# Reading side-chain substitutions in a nanobody against a blue copper domain protein

The starting design is a 118-residue nanobody (VHH) with no settled position on its target, a blue (type 1) copper domain-containing protein. The modelling cannot place it reliably, so there are no initial contacts to describe. All structures and outcomes here are computed, and none comes from a binding measurement.

Target sequence: MYATYRITILAGVIALGMTSQASWAEQTDNATLLSDSIQLGTHTVKAGRITLEVKNAADNNMEHELVVLKTDLSDDALPVSKGQVLERRLNKIGEVEDIAPGKSKRVSFKLAPGHYALICNKAGHYAAGMHTVLVVTP

Starting nanobody: EVQLVESGGGLVQAGGSLRLSCAASGSTYPPYVSRWYRQAPGKQRELVASITFSGRIKYVDSVKGRFTISRDNAENTLYLQMNSLKPEDTAVYYCWDGRLGTDYSEYWGQGTQVTVSS

Backbone model:
Amino acid sequence: MYATYRITILAGVIALGMTSQASWAEQTDNATLLSDSIQLGTHTVKAGRITLEVKNAADNNMEHELVVLKTDLSDDALPVSKGQVLERRLNKIGEVEDIAPGKSKRVSFKLAPGHYALICNKAGHYAAGMHTVLVVTP
Amino acid sequence: EVQLVESGGGLVQAGGSLRLSCAASGSTYPPYVSRWYRQAPGKQRELVASITFSGRIKYVDSVKGRFTISRDNAENTLYLQMNSLKPEDTAVYYCWDGRLGTDYSEYWGQGTQVTVSS
């Protein structure tokens, strides 16, 4: 019986030391961009590395984007000028730009615990409802 | 030049109904998003209802089940049907459009007074 194969897995068991990479246990969430909303697969994730699969499923034949902002402000009450959120007044973590109609992009972020607003910041899109919240727990 | 004009406001007893209209002129393109806001004396202007180009509708919780937003694109007119009115609904009501032409532009109406007496 075949515990001998465990030696090979000893190398795999050393990978068990997966170091503090327990924090690298990747979480994936889906973000679906519609013409007047952003739908998340889940609104709560644990702190660490989060991969977003971002799909432009909007029916308005427009490019969209996803901007990740860490903020305690409500996602519907961000500072706006000329139809755009004033990102430079907020803590911008990153973004996923230029997602063509029907296409997807995949991006990872390292997120600390807190509240996040996810928006599309093409002019007028935030006002139309392209915003949502993500809560990151410890 | 887009102009928005509200009508249909007035004085009504509690429990009554009013229908607000917001006629747009100057452009025949439908708005990307339309909204009703209201502002009561001494308070900040607040969202009441919104409707998007795709027909997605949202309401503030205090009016759900009593108010109905709709839009007639052929008449270029936004509506707010207000039923079961309460004194707390007393405010100036404003329509608002976000429009995507060459550039994004926002337009406000002048407002119409709604007063609900007890």

Numbering runs sequentially along each chain and follows no antibody scheme. Each mutant is built on the best design so far and compared with it.

## L100I

Binder L100, in CDR3, has no known partner on the target. Replacing it with isoleucine gives a mutant that is inferior by the score. The nanobody still has no dependable position, so contacts cannot explain the drop. Leucine stays.

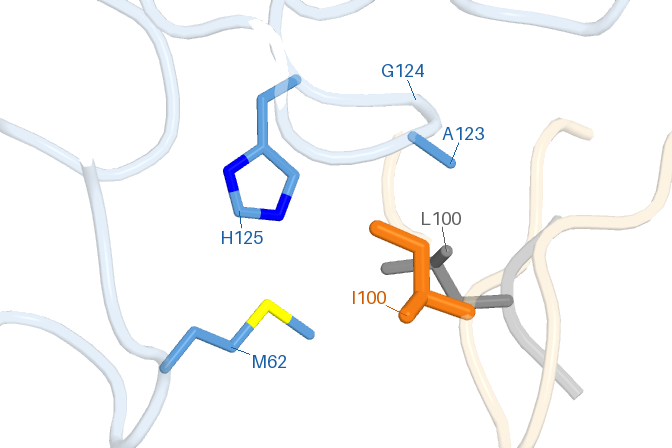
L100I near target M62, A123, G124 and H125, with the old side chain in gray, the new one in orange and target residues in blue, as in all the close-ups. In every panel, a dashed line is a polar contact in that particular model; the text goes by what most predictions agree on, which may be fewer bonds.

## R56Y

This substitution exchanges a positive CDR2 side chain, also without assigned contacts, for an aromatic one. It is expected to reduce affinity and is dropped. The binding mode remains uncertain, leaving no structural basis for an explanation.

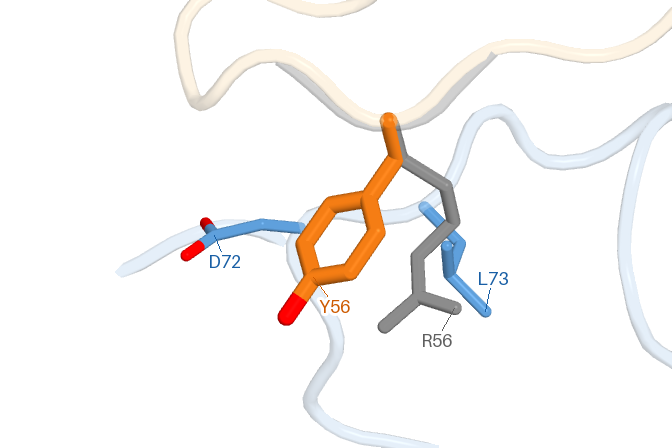
R56Y with target D72 and L73, the old binder laid onto the new pose.

## R35K

Binder R35, in CDR1, likewise has no established contact, and lysine preserves its charge. By the score, the mutant is inferior. Lysine offers fewer hydrogen-bond donors, but without a credible complex there is no telling whether that matters. The starting design remains the reference.

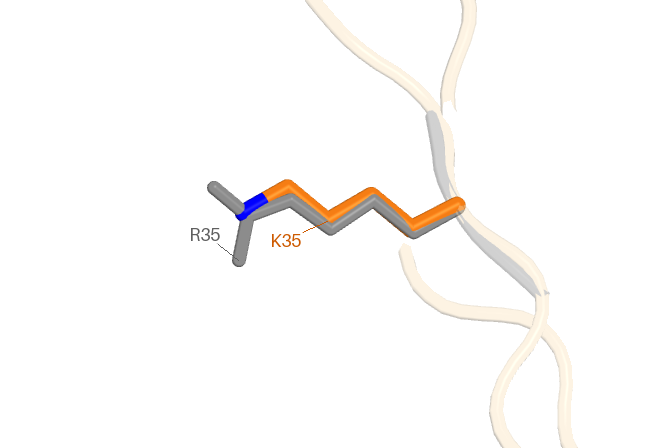
R35K, the old binder laid onto the new pose, with no target residue close enough to be drawn.

## S54R

Binder S54 is a small polar CDR2 residue with no defined partner. Arginine here is expected to enhance affinity, and this mutant becomes the best design so far.

The nanobody now takes a well-defined position. R54 rests against target D36 and forms salt bridges with both D36 and D59, two acidic loop residues. Arginine's long arm and broad, positive guanidinium group suit a pair of carboxylates, and bridging them probably anchors the complex.

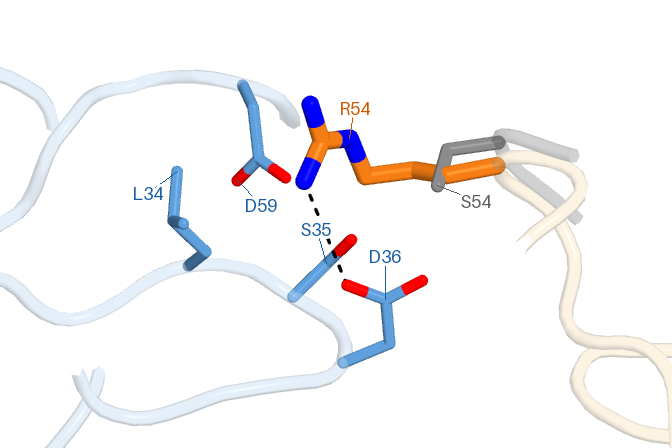
S54R beside target L34, S35, D36 and D59.

## R54Q

Glutamine is a fairly long but neutral replacement for binder R54, which bridges target D36 and D59. The mutant is far inferior by the score and is discarded. Its placement becomes unreliable, which suggests that an amide's hydrogen bonds cannot stand in for the charge pairing here.

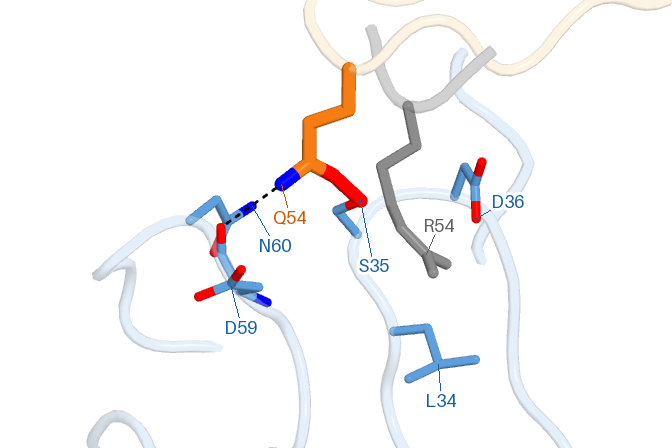
R54Q with target L34, S35, D36, D59 and N60.

## V33G

Binder V33, in CDR1, sits against A128 in a target helix, and glycine removes its side chain altogether. A large reduction in affinity is expected, so valine stays. The mutant has no clear docking position. Losing a nonpolar contact is a likely cause, though glycine may also loosen the binder's backbone.

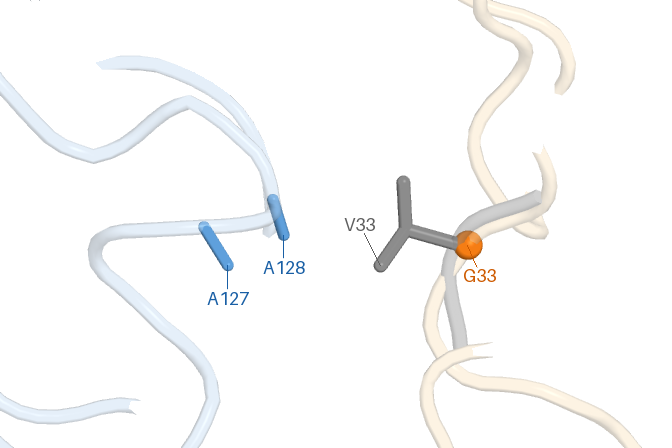
V33G laid onto the earlier design's pose, next to target A127 and A128.

## L100I on the S54R background

With R54 present, binder L100 lies against target M62. This time isoleucine is superior by the score, and it is carried forward.

I100 keeps the M62 contact. Elsewhere, binder Y32 gains a hydrogen bond to target N60 and stops touching G124. The β-branched side chain may settle the loops a little differently around the methionine. The same substitution was unfavorable in the starting design, so a verdict reached without a defined interface need not hold once there is one.

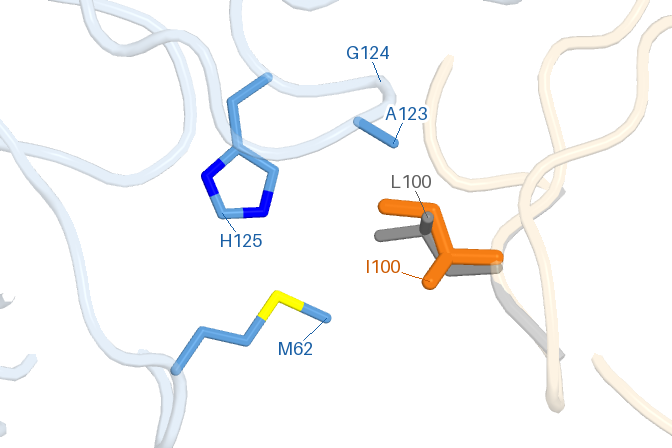
L100I with target M62, A123, G124 and H125.

## R54E

Binder R54 still pairs with target D36 and D59 and now leans on D59. Reversing its charge is expected to reduce affinity sharply. No trustworthy complex remains, as one would anticipate from putting a carboxylate beside two others. Arginine is retained.

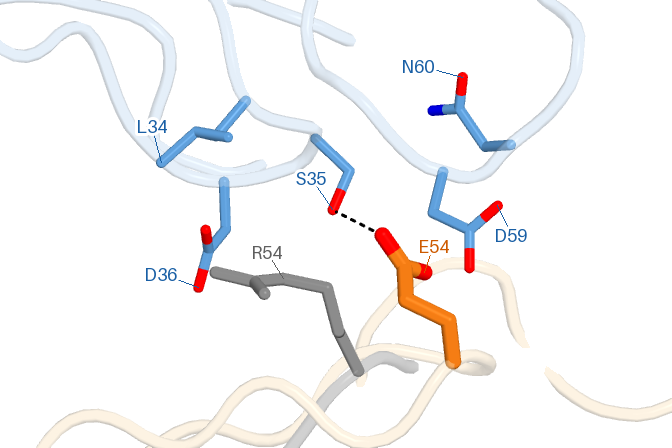
R54E among target L34, S35, D36, D59 and N60.

## T52E+R56H+Y104N

In CDR2, binder T52 touches target D36 and hydrogen-bonds to it, while R56 lies against the same aspartate. In CDR3, Y104 covers target K82, G83, A123 and G124. The triple mutant comes out far inferior by the score and is not kept.

It loses the defined binding mode. Glutamate could repel D36, histidine gives up most of the positive charge beside it, and asparagine has much less surface than tyrosine. Any of these could contribute, and this mutant cannot separate them.

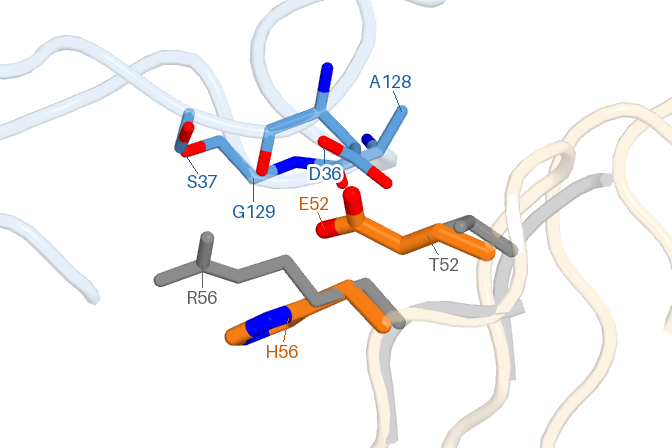
T52E and R56H laid onto the earlier design's pose, with target D36, S37, A128 and G129.

## R35L

Binder R35 now donates a hydrogen bond to the backbone of target A127. Leucine in its place is expected to reduce affinity greatly and is rejected. The complex is no longer reliably placed. Leucine's side chain cannot make that bond, but arginine may also matter through its reach, its charge or its support of nearby binder residues.

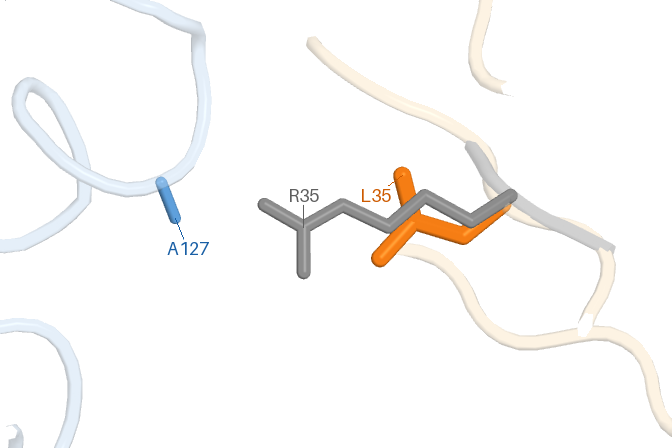
R35L laid onto the earlier design's pose, near target A127.

## V33I

Isoleucine adds one carbon to binder V33, the residue against target A128. The result is inferior by the score, so valine stays again. I33 still touches A128, and the contacts alone do not explain the loss. Taken with V33G, it suggests a snug spot that needs a side chain but has little spare room.

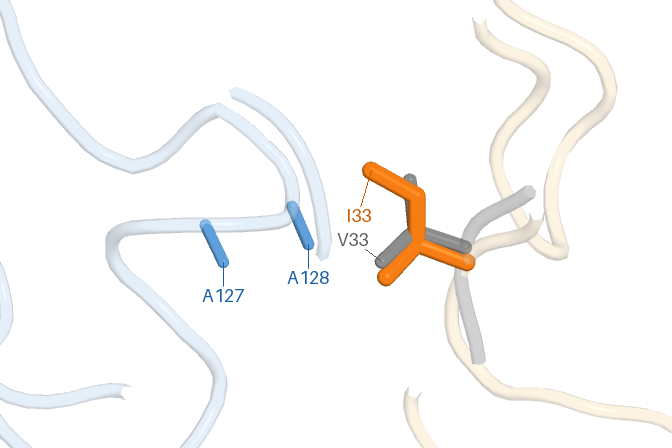
V33I against target A127 and A128.

## R54K+I100K+Y104P

These substitutions replace the binder's bridge to target D36 and D59, its contact with M62, and the ring over K82, G83, A123 and G124. Together they are expected to reduce affinity severely, and none is kept.

No convincing arrangement survives. K100 puts a charge at a nonpolar contact, and P104 removes the ring while constraining the backbone. With those alongside it, we cannot tell whether lysine alone would serve at position 54.

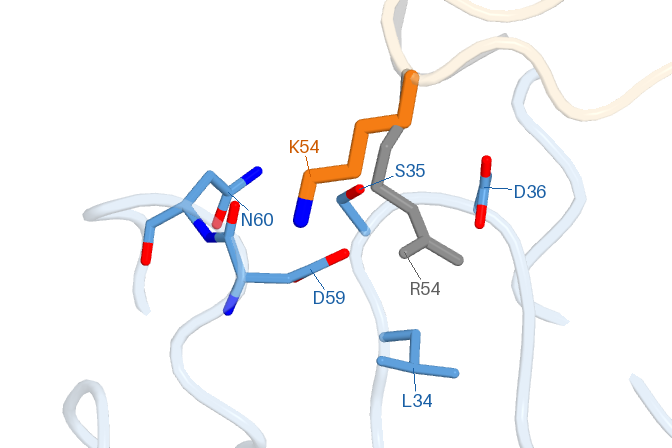
R54K laid onto the earlier design's pose, with target L34, S35, D36, D59 and N60.

## R56H+W96T+Y104I

Binder R56 flanks target D36, W96 in CDR3 only grazes A127, and Y104 spans the K82, G83, A123 and G124 patch. By the score this combination is far inferior, and it is set aside.

The nanobody's position is again unresolved. Glycine-rich patches expose backbone that suits a flat ring, so losing Y104 is a plausible cause. However, R56H recurs here too, and W96 may support the binder's own structure, so no single substitution can be blamed.

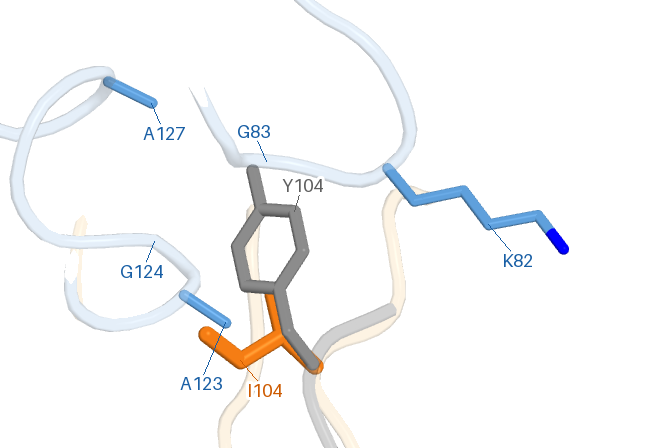
Y104I laid onto the earlier design's pose, over target K82, G83, A123, G124 and A127.

## Y32A

Binder Y32, in CDR1, hydrogen-bonds to target N60 and the backbone of S35, and its ring meets M62, H125 and A128. Trimming it to alanine is expected to enhance affinity. The best design so far now carries Y32A, S54R and L100I.

A32 merely brushes A128, while binder I100 gains a contact with target G124. Perhaps the tyrosine was crowding the interface, and removing it lets CDR3 sit closer. A residue with many contacts is not necessarily helping.

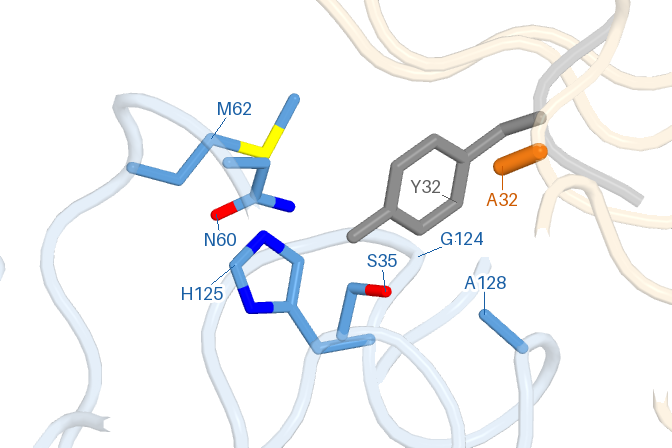
Y32A with target S35, N60, M62, G124, H125 and A128.

## F53V+I57T+T102G

Binder F53 and I57 are in CDR2, T102 is in CDR3, and none touches the target consistently. The triple mutant is superior by the score, and all three substitutions are carried forward.

V53 makes light contact with target S35 and D36, while T57 and G102 have no stable partners. Binder V33 now reaches target A127, and binder K58 forms a salt bridge with D76. Meanwhile R54 no longer leans on D59, though their salt bridge persists. R35 loses its hydrogen bond to A127, so that bond is dispensable in this background. Smaller side chains may let the interface resettle, but the gain belongs to the set as a whole.

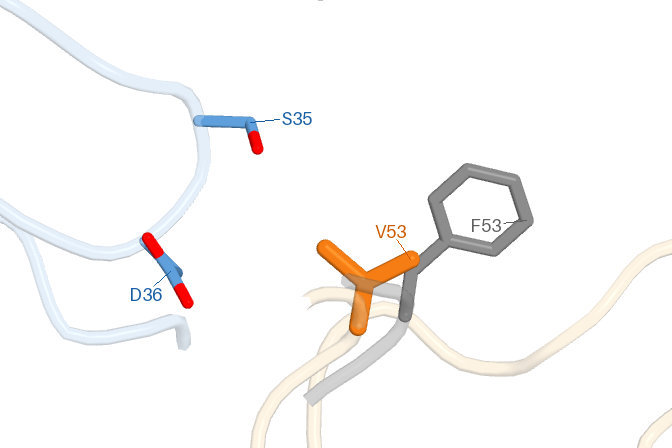
F53V next to target S35 and D36.

## R54S

Binder R54 now rests on target L34 and D36 and bridges D36 and D59. Restoring the original serine is expected to reduce affinity, so arginine stays.

The complex remains well defined. S54 hydrogen-bonds to D36 through both side chain and backbone, and binder V53 moves against D36 as R56 loses its contact there. Serine apparently compensates only in part for the two salt bridges. The loss is milder than with glutamine or glutamate, possibly because serine fits differently or because the rest of the interface has since improved.

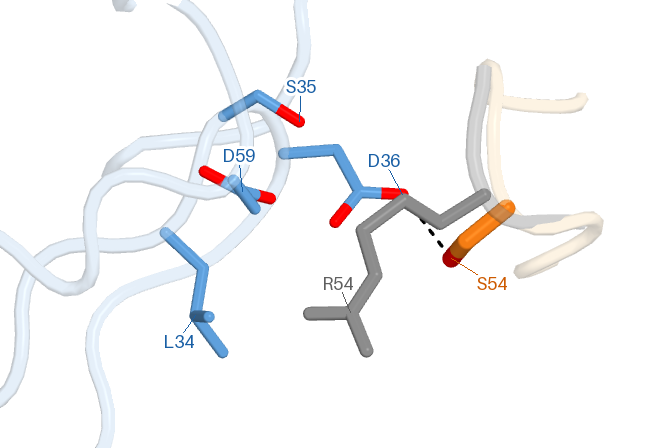
R54S with target L34, S35, D36 and D59.

## What the predictions favor on this target

The best design overall is Y32A+F53V+S54R+I57T+L100I+T102G. It is far superior to the start by the score, and its interface is predicted with confidence.

Final nanobody: EVQLVESGGGLVQAGGSLRLSCAASGSTYPPAVSRWYRQAPGKQRELVASITVRGRTKYVDSVKGRFTISRDNAENTLYLQMNSLKPEDTAVYYCWDGRIGGDYSEYWGQGTQVTVSS

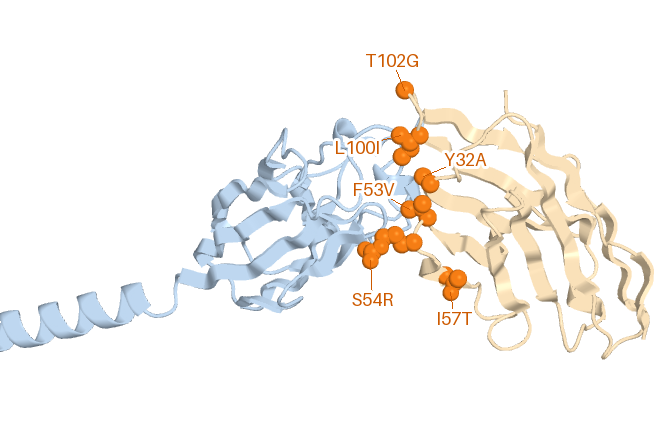
The whole final complex, with the target in pale blue, the binder in pale orange and side chains that differ from the start as orange spheres.

The predictions favor a positive CDR2 facing the target's acidic residues. The best-supported choice is arginine at binder position 54, bridging target D36 and D59. Binder T52 hydrogen-bonds to D36, R56 bonds to its backbone and touches S37, and K58 pairs with D76, although none of these three is tested alone in a defined complex.

Beside this charged region, the models favor closely fitted nonpolar contacts: valine at binder 33 against target A127 and A128, isoleucine at 100 against M62 and G124, and a small alanine at 32. Binder Y104 covers target K82, G83, A123 and G124 and seems worth keeping, though it is only ever replaced in combinations. Arginine also remains the preferred residue at binder 35.

The choices to avoid, on these predictions, are acidic or neutral replacements for binder R54, glycine or extra bulk at 33, leucine at 35, and a return to the large tyrosine at 32.